# Nanobody designs against the chaperone SicP

The target is SicP, a chaperone from Vibrio, and the binder is a nanobody (VHH). All structures and binding effects on this page are calculated; none has been tested in the laboratory. Each design is made from the parent, the best design so far, and is compared with it. Residues are numbered sequentially along each chain as shown.

Target, SicP: MNHELLLNRLGEKLGLPLVFDQSNQCMLLLDEHLMVSIAPNDQDWMLRCMLTTVEPEIEGKTFKRALQLNHALNELGIGHIFYEESTRALIYQVRIHSPQNGDEIFEQLTEVVSQYEQLYTDFHQNNLSNEHVTSLGGVHYAD

Binder, starting design: EVQLVESGGGVVQPGGSLRLSCVASRIISNLKAMAWYRQTPGNQRDWLATIISKRIIFYADSVKGRFTVSRDNAKNTVYLQMNSLRPEDTALYYCRDIRRNYWGQGTLVTVSS

In silico complex, binder last:
């Protein structure tokens, strides 16, 4: 499948002219703070969403929360959180397997952004929560 | 399990306005990405708009500027405000829960002199 054609179709849905940059990725900024990177990886697309930078003073709490959320994502949601050491960042990542058309991509992106916003809010409330995760607010099956 | 019920359809003159509602019949802590579609006889459903949150909303070019989507999470309801209606807006209007792929039964909008 032509990744550039698919990105163009997605751009039509979003009302934005989208292109892959020199690093073969497309960056989106939604609602002024939700950063999404789209990059092709063989037949797939990798969506990477910036959650937070890990502050040294609360590093243990931050990693514990990420592990709790990962358990919930595996049971009830989509994608995974991982730690990127070079930037000290927690990243929410979702693989879109072999996307075939622009409608499919757009629908999967909306699901990813919805999940991303909920995770982002969790990490940017006052003090990291000690509360266990009881819901990610979403349907846990994929199309 | 969630059921979606659209309401607010009816007959209106060209240039008029209607407000459609889509209520989830089951109480959920929050709505997810929701969309509006419409369908005319013999055609596929046309996407109109998707709302992810109060501030993340996308519209089809054909309705941008005339239609507005909003949501009330406390009432578990999504709205479609349709202004400056035209005869070509005559259709059966559906809401959809994108993640669950649930559709409502539709509400009919007729724009006629």
């Amino acid at each position: 499948m032509n990744h550039e054609l698919l990105l163009n179709r997605l751009g039509e849905k979003l009302g934005l002219p989208l292109v892959f940059d020199q690093s073969n990725q497309c960056m989106l900024l939604l609602d002024e703070h939700l950063m999404v990177s789209i990059a092709p990886n063989d037949q797939d697309w990798m969506l990477r969403c910036m959650l937070t930078t890990v502050e040294p003073e609360i590093e243990g709490k931050t990693f514990k929360r990420a592990l709790q959320l990962n358990h919930a994502l595996n049971e009830l949601g989509i994608g995974h959180i991982f730690y990127e050491e070079s930037t000290r960042a927690l990243i929410y990542q979702v693989r879109i397997h072999s996307p075939q058309n622009g409608d499919e991509i757009f629908e999967q992106l909306t699901e990813v952004v919805s999940q991303y916003e909920q995770l982002y809010t969790d990490f940017h409330q006052n003090n990291l929560s000690n509360e266990h995760v009881t819901s990610l607010g979403g349907v846990h099956y994929a199309d | 399990e969630v059921q979606l019920v659209e309401s607010g359809g009816g007959v209106v003159q060209p240039g008029g306005s209607l407000r459609l509602s889509c209520v989830a019949s089951r109480i959920i802590s929050n709505l997810k990405a929701m969309a509006w579609y419409r369908q005319t006889p013999g055609n596929q459903r046309d996407w109109l708009a998707t709302i992810i949150s109060k501030r993340i909303i996308f519209y089809a070019d054909s309705v941008k500027g005339r239609f507005t989507v909003s949501r009330d999470n406390a009432k578990n309801t999504v709205y479609l405000q349709m202004n400056s209606l035209r005869p070509e807006d005559t259709a059966l209007y559906y809401c959809r829960d994108i993640r669950r792929n649930y559709w409502g039964q539709g509400t009919l909008v007729t724009v006629s002199s």

The starting design is modelled against a largely helical face of SicP that runs from Phe106 to Gln118, with Lys13, Leu14 and Asp31 nearby. This face mixes greasy patches with acidic residues.

The binder's Trp47 and Phe58 pack on the target's Phe106; Trp47 also meets Lys13, and Phe58 meets Leu14. Thr50 touches Phe106 too. Ile52 lies against Thr110, Val113 and Ser114. At one edge, Arg55 forms a salt bridge with Asp31, which Ile56 also touches. In CDR1, Lys32 hydrogen-bonds to Gln118 and packs on Gly137 and Gly138. In CDR3, Arg96 forms a salt bridge with Glu107, Ile98 packs on the same glutamate, and Arg99 packs on Glu111.

## 1. R99V

The substitution R99V is in CDR3. In the parent, Arg99 lies along the target's Glu111, with its positive charge close to an acidic side chain.

The design is predicted to diminish binding. The model no longer settles on a reliable placement, so Val99 has no contacts that can be trusted. A likely reason is charge: valine is neutral and cannot complement Glu111 as arginine does.

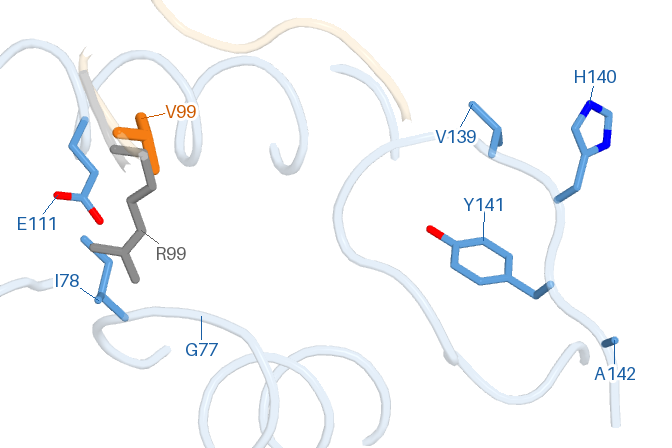
R99V, with the old arginine in gray, the new valine in orange, and target residues including Glu111, Val139 and Tyr141 in blue. In every panel, a dashed line is a polar contact in that particular model; the text follows the consensus of the predictions, so the two can differ.

## 2. I52F and R100P

I52F changes the CDR2 residue that packs on the target's Thr110, Val113 and Ser114. R100P changes a CDR3 residue with no lasting contact to the target.

Predicted binding is weaker than the parent's. Neither new residue can be placed dependably. Phenylalanine is considerably larger than isoleucine and may be too big for this spot, but proline also stiffens the CDR3 backbone, and the two effects cannot be separated here.

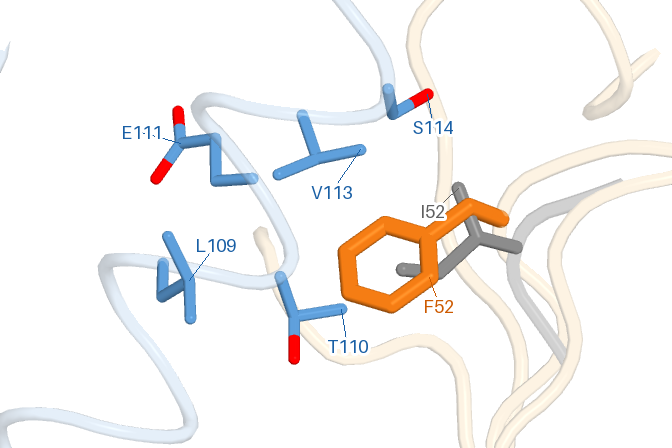
I52F beside the target's Thr110, Val113 and Ser114.

## 3. I56R and R99F

In the parent, Ile56 of CDR2 packs on the target's Asp31, and Arg99 of CDR3 packs on Glu111. I56R adds a positive charge at the first position; R99F removes one at the second.

Predicted affinity falls. The complex is not modelled with enough certainty to read new contacts. The loss of charge beside Glu111 may be to blame, as it may be for R99V. What I56R contributes stays unknown, although an arginine near Asp31 looks reasonable on charge alone.

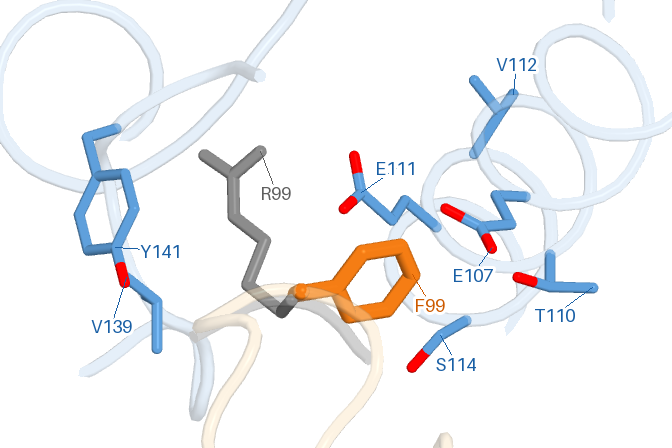
R99F laid onto the earlier design's pose, near the target's Glu107, Glu111 and Tyr141.

## 4. R55H and R99P

Arg55 of CDR2 packs on the target's Asp31 and forms a salt bridge with it, while Arg99 packs on Glu111. R55H and R99P change both of these arginines at once.

The predicted effect is negative. Again there is no trustworthy placement for either new side chain. Histidine is mostly uncharged at neutral pH and proline has no charge at all, so both substitutions probably weaken the match to an acidic partner. Their shares of the loss cannot be told apart.

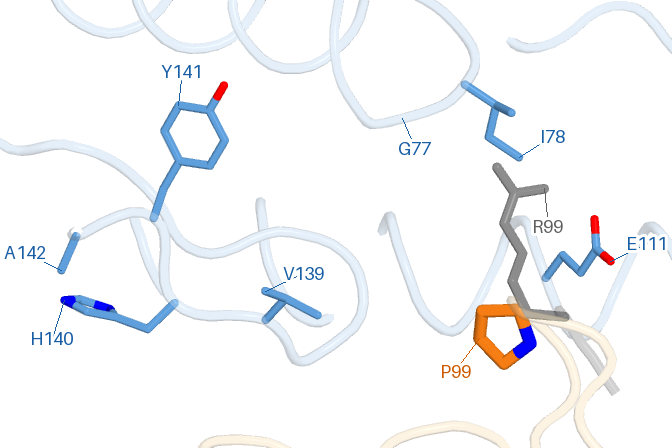
R99P near the target's Glu111, Val139 and Tyr141.

## 5. I52V

I52V is a small trim in CDR2, taking one methylene group from the side chain that packs on the target's Thr110, Val113 and Ser114.

This design is predicted to boost binding, and it becomes the parent. Val52 keeps all three of the old contacts. Nearby, the binder's Ser53 gains a hydrogen bond to the target's Glu117. The smaller side chain may let CDR2 settle slightly differently, which would fit the new bond, though the contacts of residue 52 itself do not explain the gain.

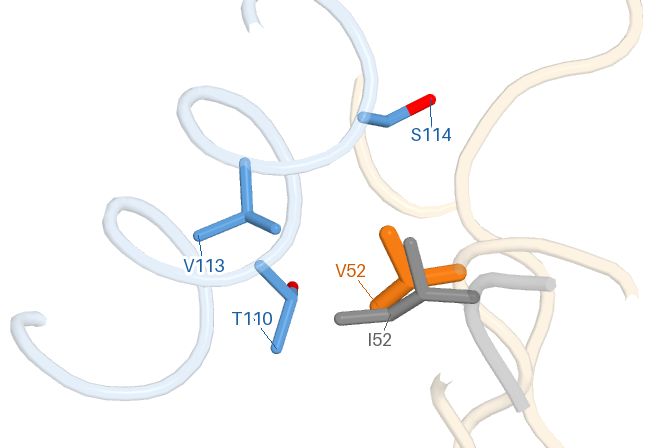
I52V against the target's Thr110, Val113 and Ser114.

## 6. L31Y, I57K and R99K

Three substitutions come together. Leu31 of CDR1 only grazes the target's Gln118, and Ile57 of CDR2 has no steady contact. Arg99 packs on Glu111, and its side chain hydrogen-bonds to the backbone of Leu76.

Predicted binding is essentially unchanged, so the parent stays. Tyr31 packs on Ser114, Glu117 and Gln118, hydrogen-bonds to Thr121, and makes a backbone hydrogen bond to Ser114. Lys57 still touches nothing steadily. Lys99 keeps its packing on Glu111 but not the bond to Leu76, and the binder's Ala33 loses Thr110. Gains and losses may roughly cancel.

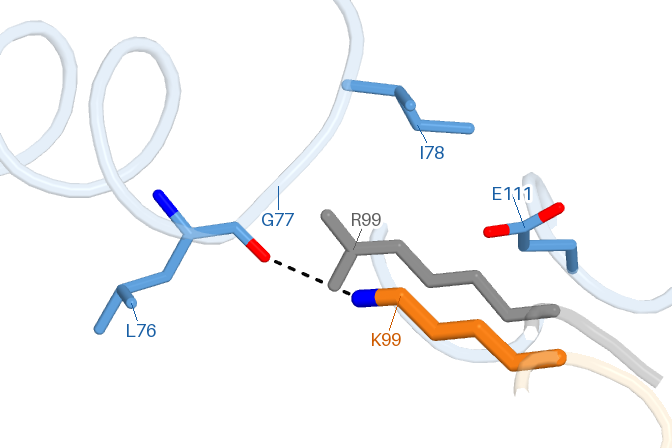
R99K near the target's Leu76, Gly77, Ile78 and Glu111.

## 7. F58I

Phe58 of CDR2 sits in the greasy part of the interface, packed on the target's Leu14, Phe106 and Thr110. F58I swaps its aromatic ring for a smaller, branched side chain.

Predicted affinity falls sharply. The model finds no dependable position for Ile58. Since isoleucine is also hydrophobic, greasiness alone seems not to be enough; the size and flat aromatic surface of phenylalanine probably matter against Leu14 and Phe106.

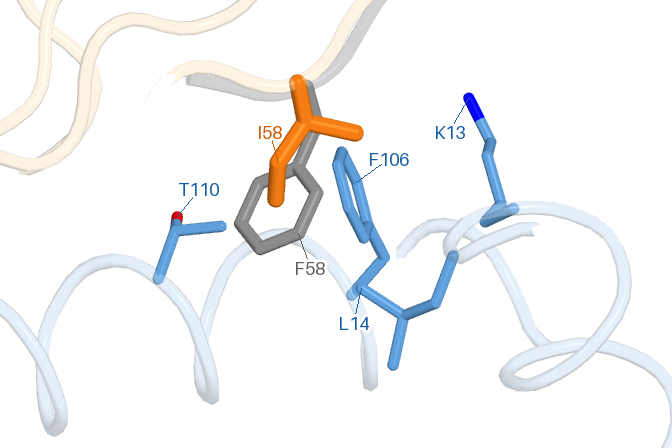
F58I among the target's Lys13, Leu14, Phe106 and Thr110.

## 8. N30R, K32R and A33P

All three substitutions are in CDR1. Asn30 has only a glancing contact with the target's Gln118, Lys32 hydrogen-bonds to Gln115, and Ala33 packs on Thr110.

Predicted binding is stronger, and this design is the new parent. Arg30 has no steady contact, and Arg32 gives up the bond to Gln115 for a light touch on Ser114. Pro33, however, packs on Thr110, Glu111 and Ser114. That wider contact makes A33P the likeliest source of the gain, but no design here tests it alone.

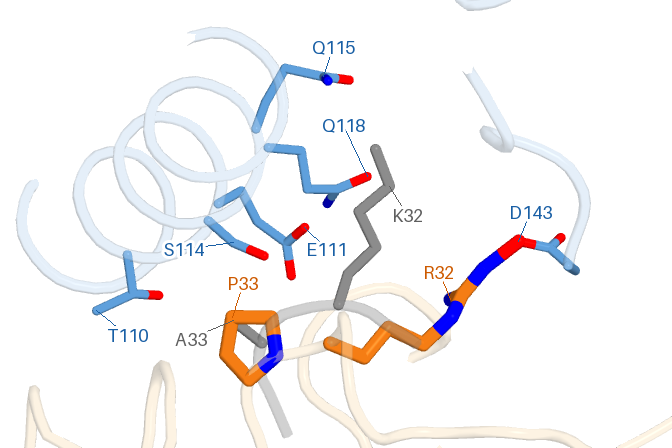
K32R and A33P near the target's Thr110, Glu111, Ser114 and Gln115.

## 9. S29V and L31Y

Ser29 of CDR1 has no steady contact with the target. Leu31 makes backbone hydrogen bonds to Ser114 and Gln118, while its side chain adds little. The substitutions are S29V and L31Y.

The predicted effect is strongly positive, and the design becomes the parent. Tyr31 keeps both backbone bonds and now packs on Gln118, whereas Val29 still touches nothing. Elsewhere, Phe58 regains Thr110 and Arg99 forms a salt bridge with Glu111. Tyrosine's larger surface probably helps to hold CDR1 in place, though S29V is not tested separately.

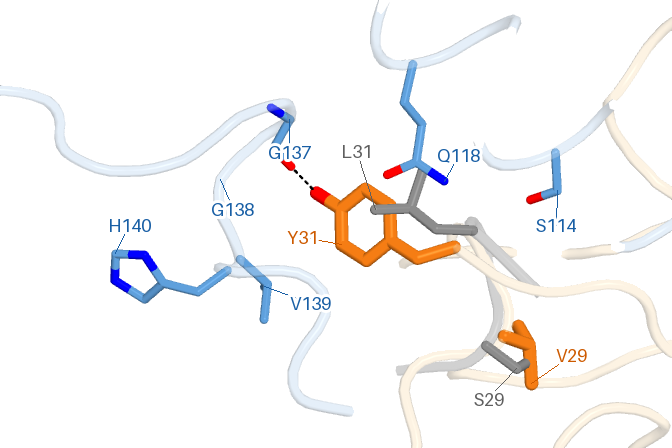
L31Y and S29V near the target's Ser114, Gln118, Gly138 and Val139.

## 10. R32V and P33R

Arg32 of CDR1 lightly touches the target's Ser114 and Asp143. Its neighbor Pro33 packs on Thr110, Glu111 and Ser114. R32V removes a charge, and P33R adds one next door.

This design is predicted to diminish binding greatly. Val32 has no steady contact. Arg33 looks well connected: it forms a salt bridge with Glu111 and hydrogen bonds to Thr110 and the backbone of Glu107. Yet the whole pose shifts, Thr50 loses Thr110, and Arg99 loses Glu111. Perhaps the bulky new arginine displaces Arg99 from their shared acidic partner.

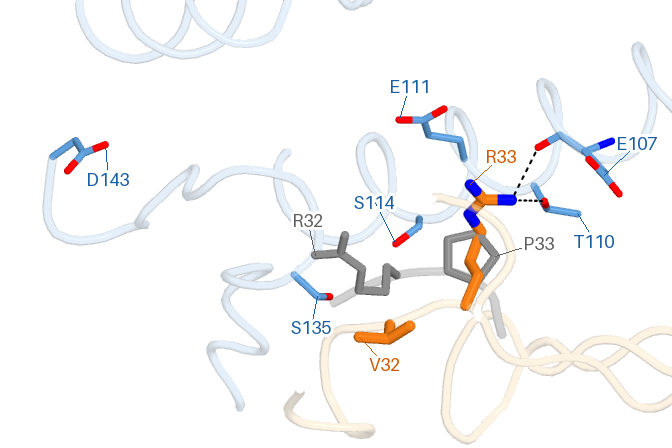
P33R and R32V near the target's Glu107, Thr110, Glu111 and Asp143.

## 11. Y31L, V52I and R99K

In the parent, Tyr31 packs on the target's Gln118 and makes backbone hydrogen bonds to Ser114 and Gln118. Val52 packs on Thr110, Val113 and Ser114, and Arg99 packs on and forms a salt bridge with Glu111. Y31L, V52I and R99K alter all three.

Predicted binding is weaker. Leu31 keeps the backbone bond to Gln118, loses the one to Ser114, and packs on Gly138 instead. Ile52 has the same contacts as Val52. Lys99 merely brushes Glu111, Gly137 and Val139. Ile98 gains Glu111, but Phe58 loses Thr110. The weaker hold on Glu111 may contribute, alongside the loss of tyrosine's contact.

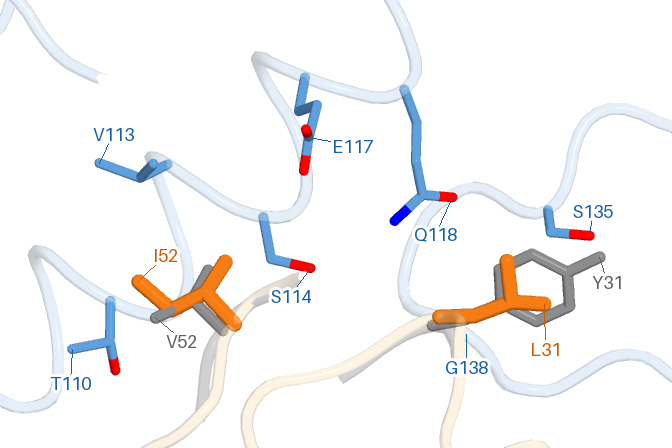
Y31L and V52I near the target's Thr110, Val113, Ser114 and Gln118.

## 12. Y31T, R55N and F58M

Tyr31 packs on the target's Gln118 and holds Ser114 and Gln118 through its backbone. Arg55 packs on Asp31, and Phe58 packs on Leu14, Phe106 and Thr110. The substitutions are Y31T, R55N and F58M.

Predicted affinity drops heavily, and the new contacts cannot be read with any assurance. Methionine is hydrophobic but not aromatic, so F58M may fail for the same reason as F58I. Asparagine also lacks the charge that suits Asp31, and threonine is much smaller than tyrosine, so the blame may be shared.

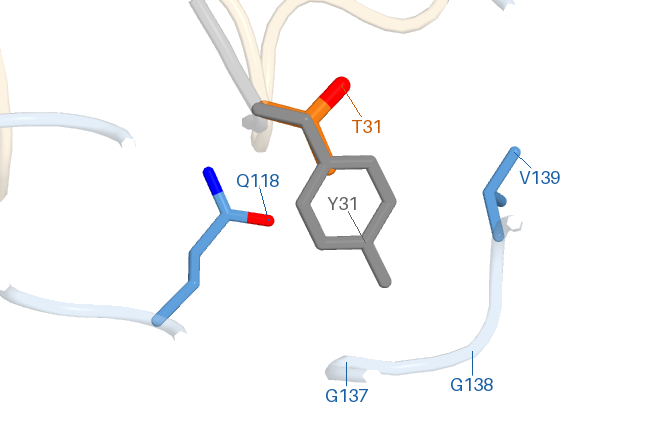
Y31T laid onto the earlier design's pose, near the target's Gln118, Gly138 and Val139.

## 13. S53L and I98M

Ser53 of CDR2 hydrogen-bonds to the target's Glu117. Ile98 of CDR3 packs on Glu107. S53L replaces a small polar side chain with a greasy one, and I98M exchanges a branched side chain for a flexible one.

The predicted effect is strongly negative, with no reliable placement of either residue. Leucine's side chain cannot hydrogen-bond to Glu117, which is a plausible cause, but I98M may also take part.

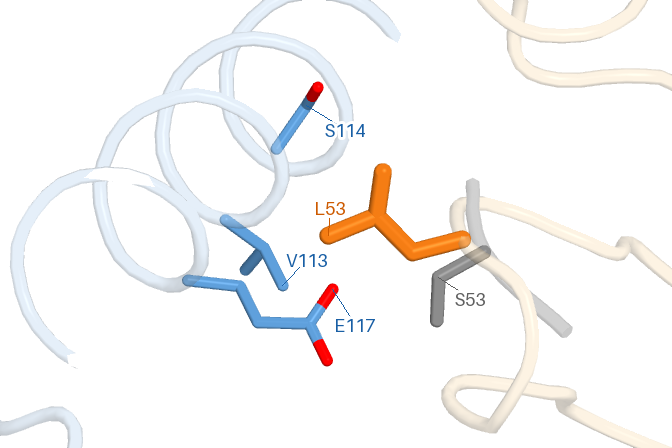
S53L near the target's Val113, Ser114 and Glu117.

## 14. Y31I and P33A

Both substitutions are in CDR1. Tyr31 packs on the target's Gln118 and makes backbone hydrogen bonds to it and to Ser114, while Pro33 packs on Thr110, Glu111 and Ser114.

Predicted binding is much weaker. Ile31 has no steady contact, and Ala33 keeps only Thr110. The pose shifts, and Arg99 trades its salt bridge with Glu111 for a hydrogen bond to the backbone of Leu76. Both new side chains are smaller than the old ones, so lost contact surface probably matters, but the pair cannot be divided.

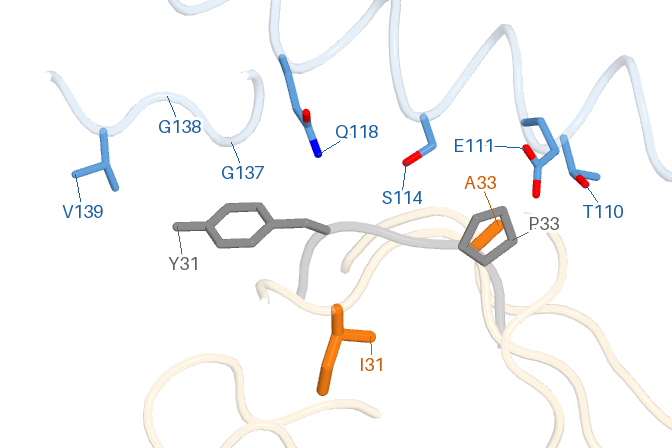
Y31I and P33A near the target's Thr110, Glu111, Ser114 and Gln118.

## 15. P33Y, I56L and I98L

Pro33 packs on the target's Thr110, Glu111 and Ser114, Ile56 on Asp31, and Ile98 on Glu107. P33Y brings in a large aromatic ring; I56L and I98L merely rearrange the same atoms.

This design is predicted to diminish binding by a wide margin, and its contacts are too uncertain to describe. Tyrosine is far bulkier than proline and may not fit so close to the helix. That is the simplest reading, though the two leucines are not cleared.

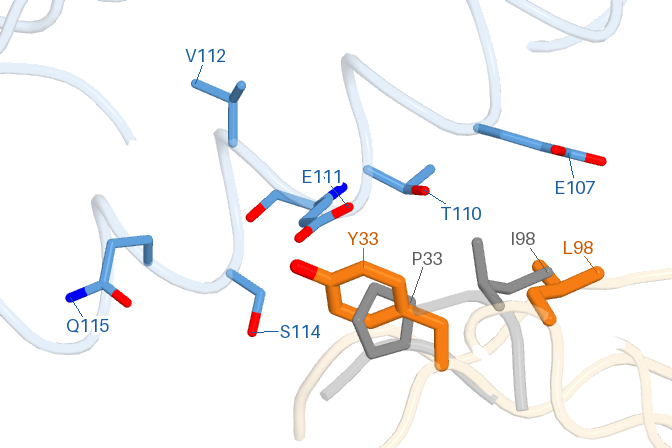
P33Y and I98L near the target's Glu107, Thr110, Glu111 and Ser114.

## 16. Y31F and P33A

Tyr31 and Pro33 change together again, this time to Y31F and P33A. Their contacts in the parent are as before: Gln118 and Ser114 for Tyr31; Thr110, Glu111 and Ser114 for Pro33.

Predicted affinity falls by a large amount. Phe31 still packs on Gln118 and keeps the backbone bond to Ser114, but not the one to Gln118. Ala33 again reaches only Thr110, the pose shifts, and Arg99 loses its salt bridge with Glu111. Because Phe31 preserves much of the old contact, the smaller Ala33 is a reasonable suspect, though not an isolated one.

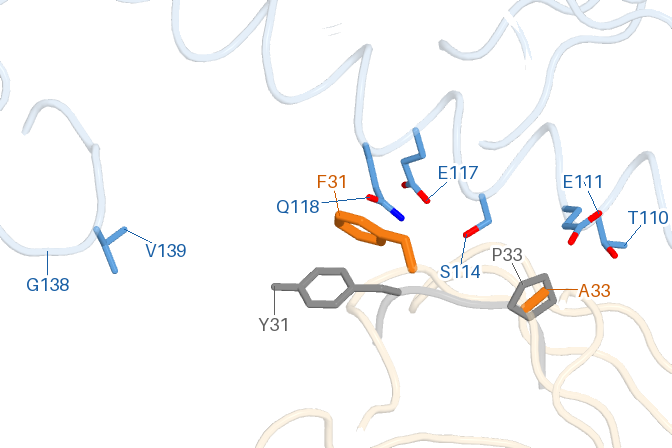
Y31F and P33A near the target's Thr110, Glu111, Ser114 and Gln118.

## 17. F58E and R96K

Phe58 packs on the target's Leu14, Phe106 and Thr110, and Arg96 of CDR3 forms a salt bridge with Glu107. F58E puts a negative charge in the greasy patch, while R96K keeps the positive charge on a different side chain.

Predicted binding is far weaker, and neither residue is placed dependably. A charged glutamate is a poor match for Leu14 and Phe106, so F58E probably does much of the harm. R96K is not tested alone.

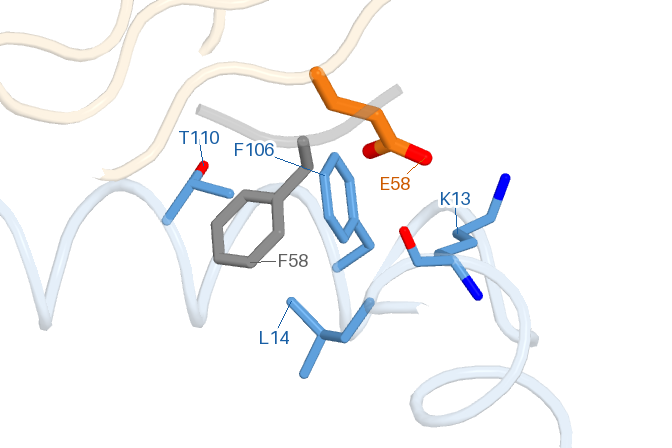
F58E among the target's Lys13, Leu14, Phe106 and Thr110.

## The best design

The best design is the parent that emerges from design 9. It carries S29V, N30R, L31Y, K32R, A33P and I52V, and its predicted binding is far stronger than the starting design's.

Binder, best design: EVQLVESGGGVVQPGGSLRLSCVASRIIVRYRPMAWYRQTPGNQRDWLATIVSKRIIFYADSVKGRFTVSRDNAKNTVYLQMNSLRPEDTALYYCRDIRRNYWGQGTLVTVSS

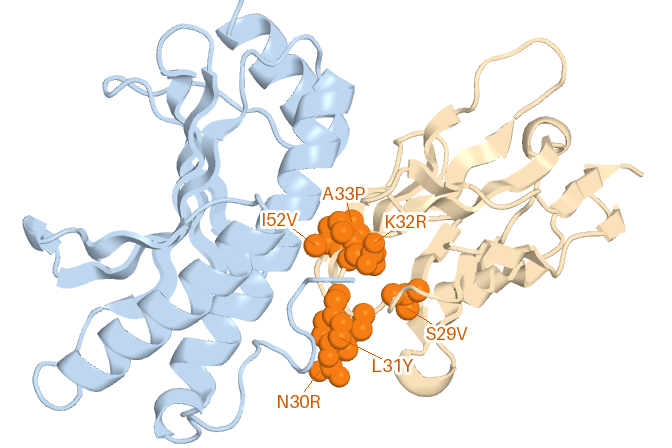
The whole complex, with SicP in pale blue, the binder in pale orange, and the side chains that differ from the start as orange spheres.

## What SicP wants from a binder

The predictions favor an aromatic anchor in the greasy patch. Phe58 meets Leu14, Phe106 and Thr110, and every replacement tried there is much worse, including isoleucine on its own. Trp47 and Thr50 support the same area but are never varied.

Beside Thr110, Val113 and Ser114, a compact side chain suits position 52: valine is better than isoleucine in a direct comparison, and phenylalanine appears in a weaker design. Ser53 next to it offers a small polar group to Glu117.

The acidic residues favor arginine. Arg99 faces Glu111, and losing its charge is costly even as a single change; lysine is at best neutral, in mixed designs. Arg96 at Glu107 and Arg55 at Asp31 follow the same logic, with less certain evidence.

In CDR1, the best predictions pair Tyr31, over Gln118, with Pro33, against Thr110, Glu111 and Ser114. Alanine, arginine and tyrosine at position 33 all appear in much weaker designs, but always alongside other substitutions.

The things to avoid are charge or lost aromaticity at position 58, neutral residues at position 99, and extra bulk at position 52. An added salt bridge is no guarantee either: Arg33 gains one with Glu111 while the rest of the interface slips.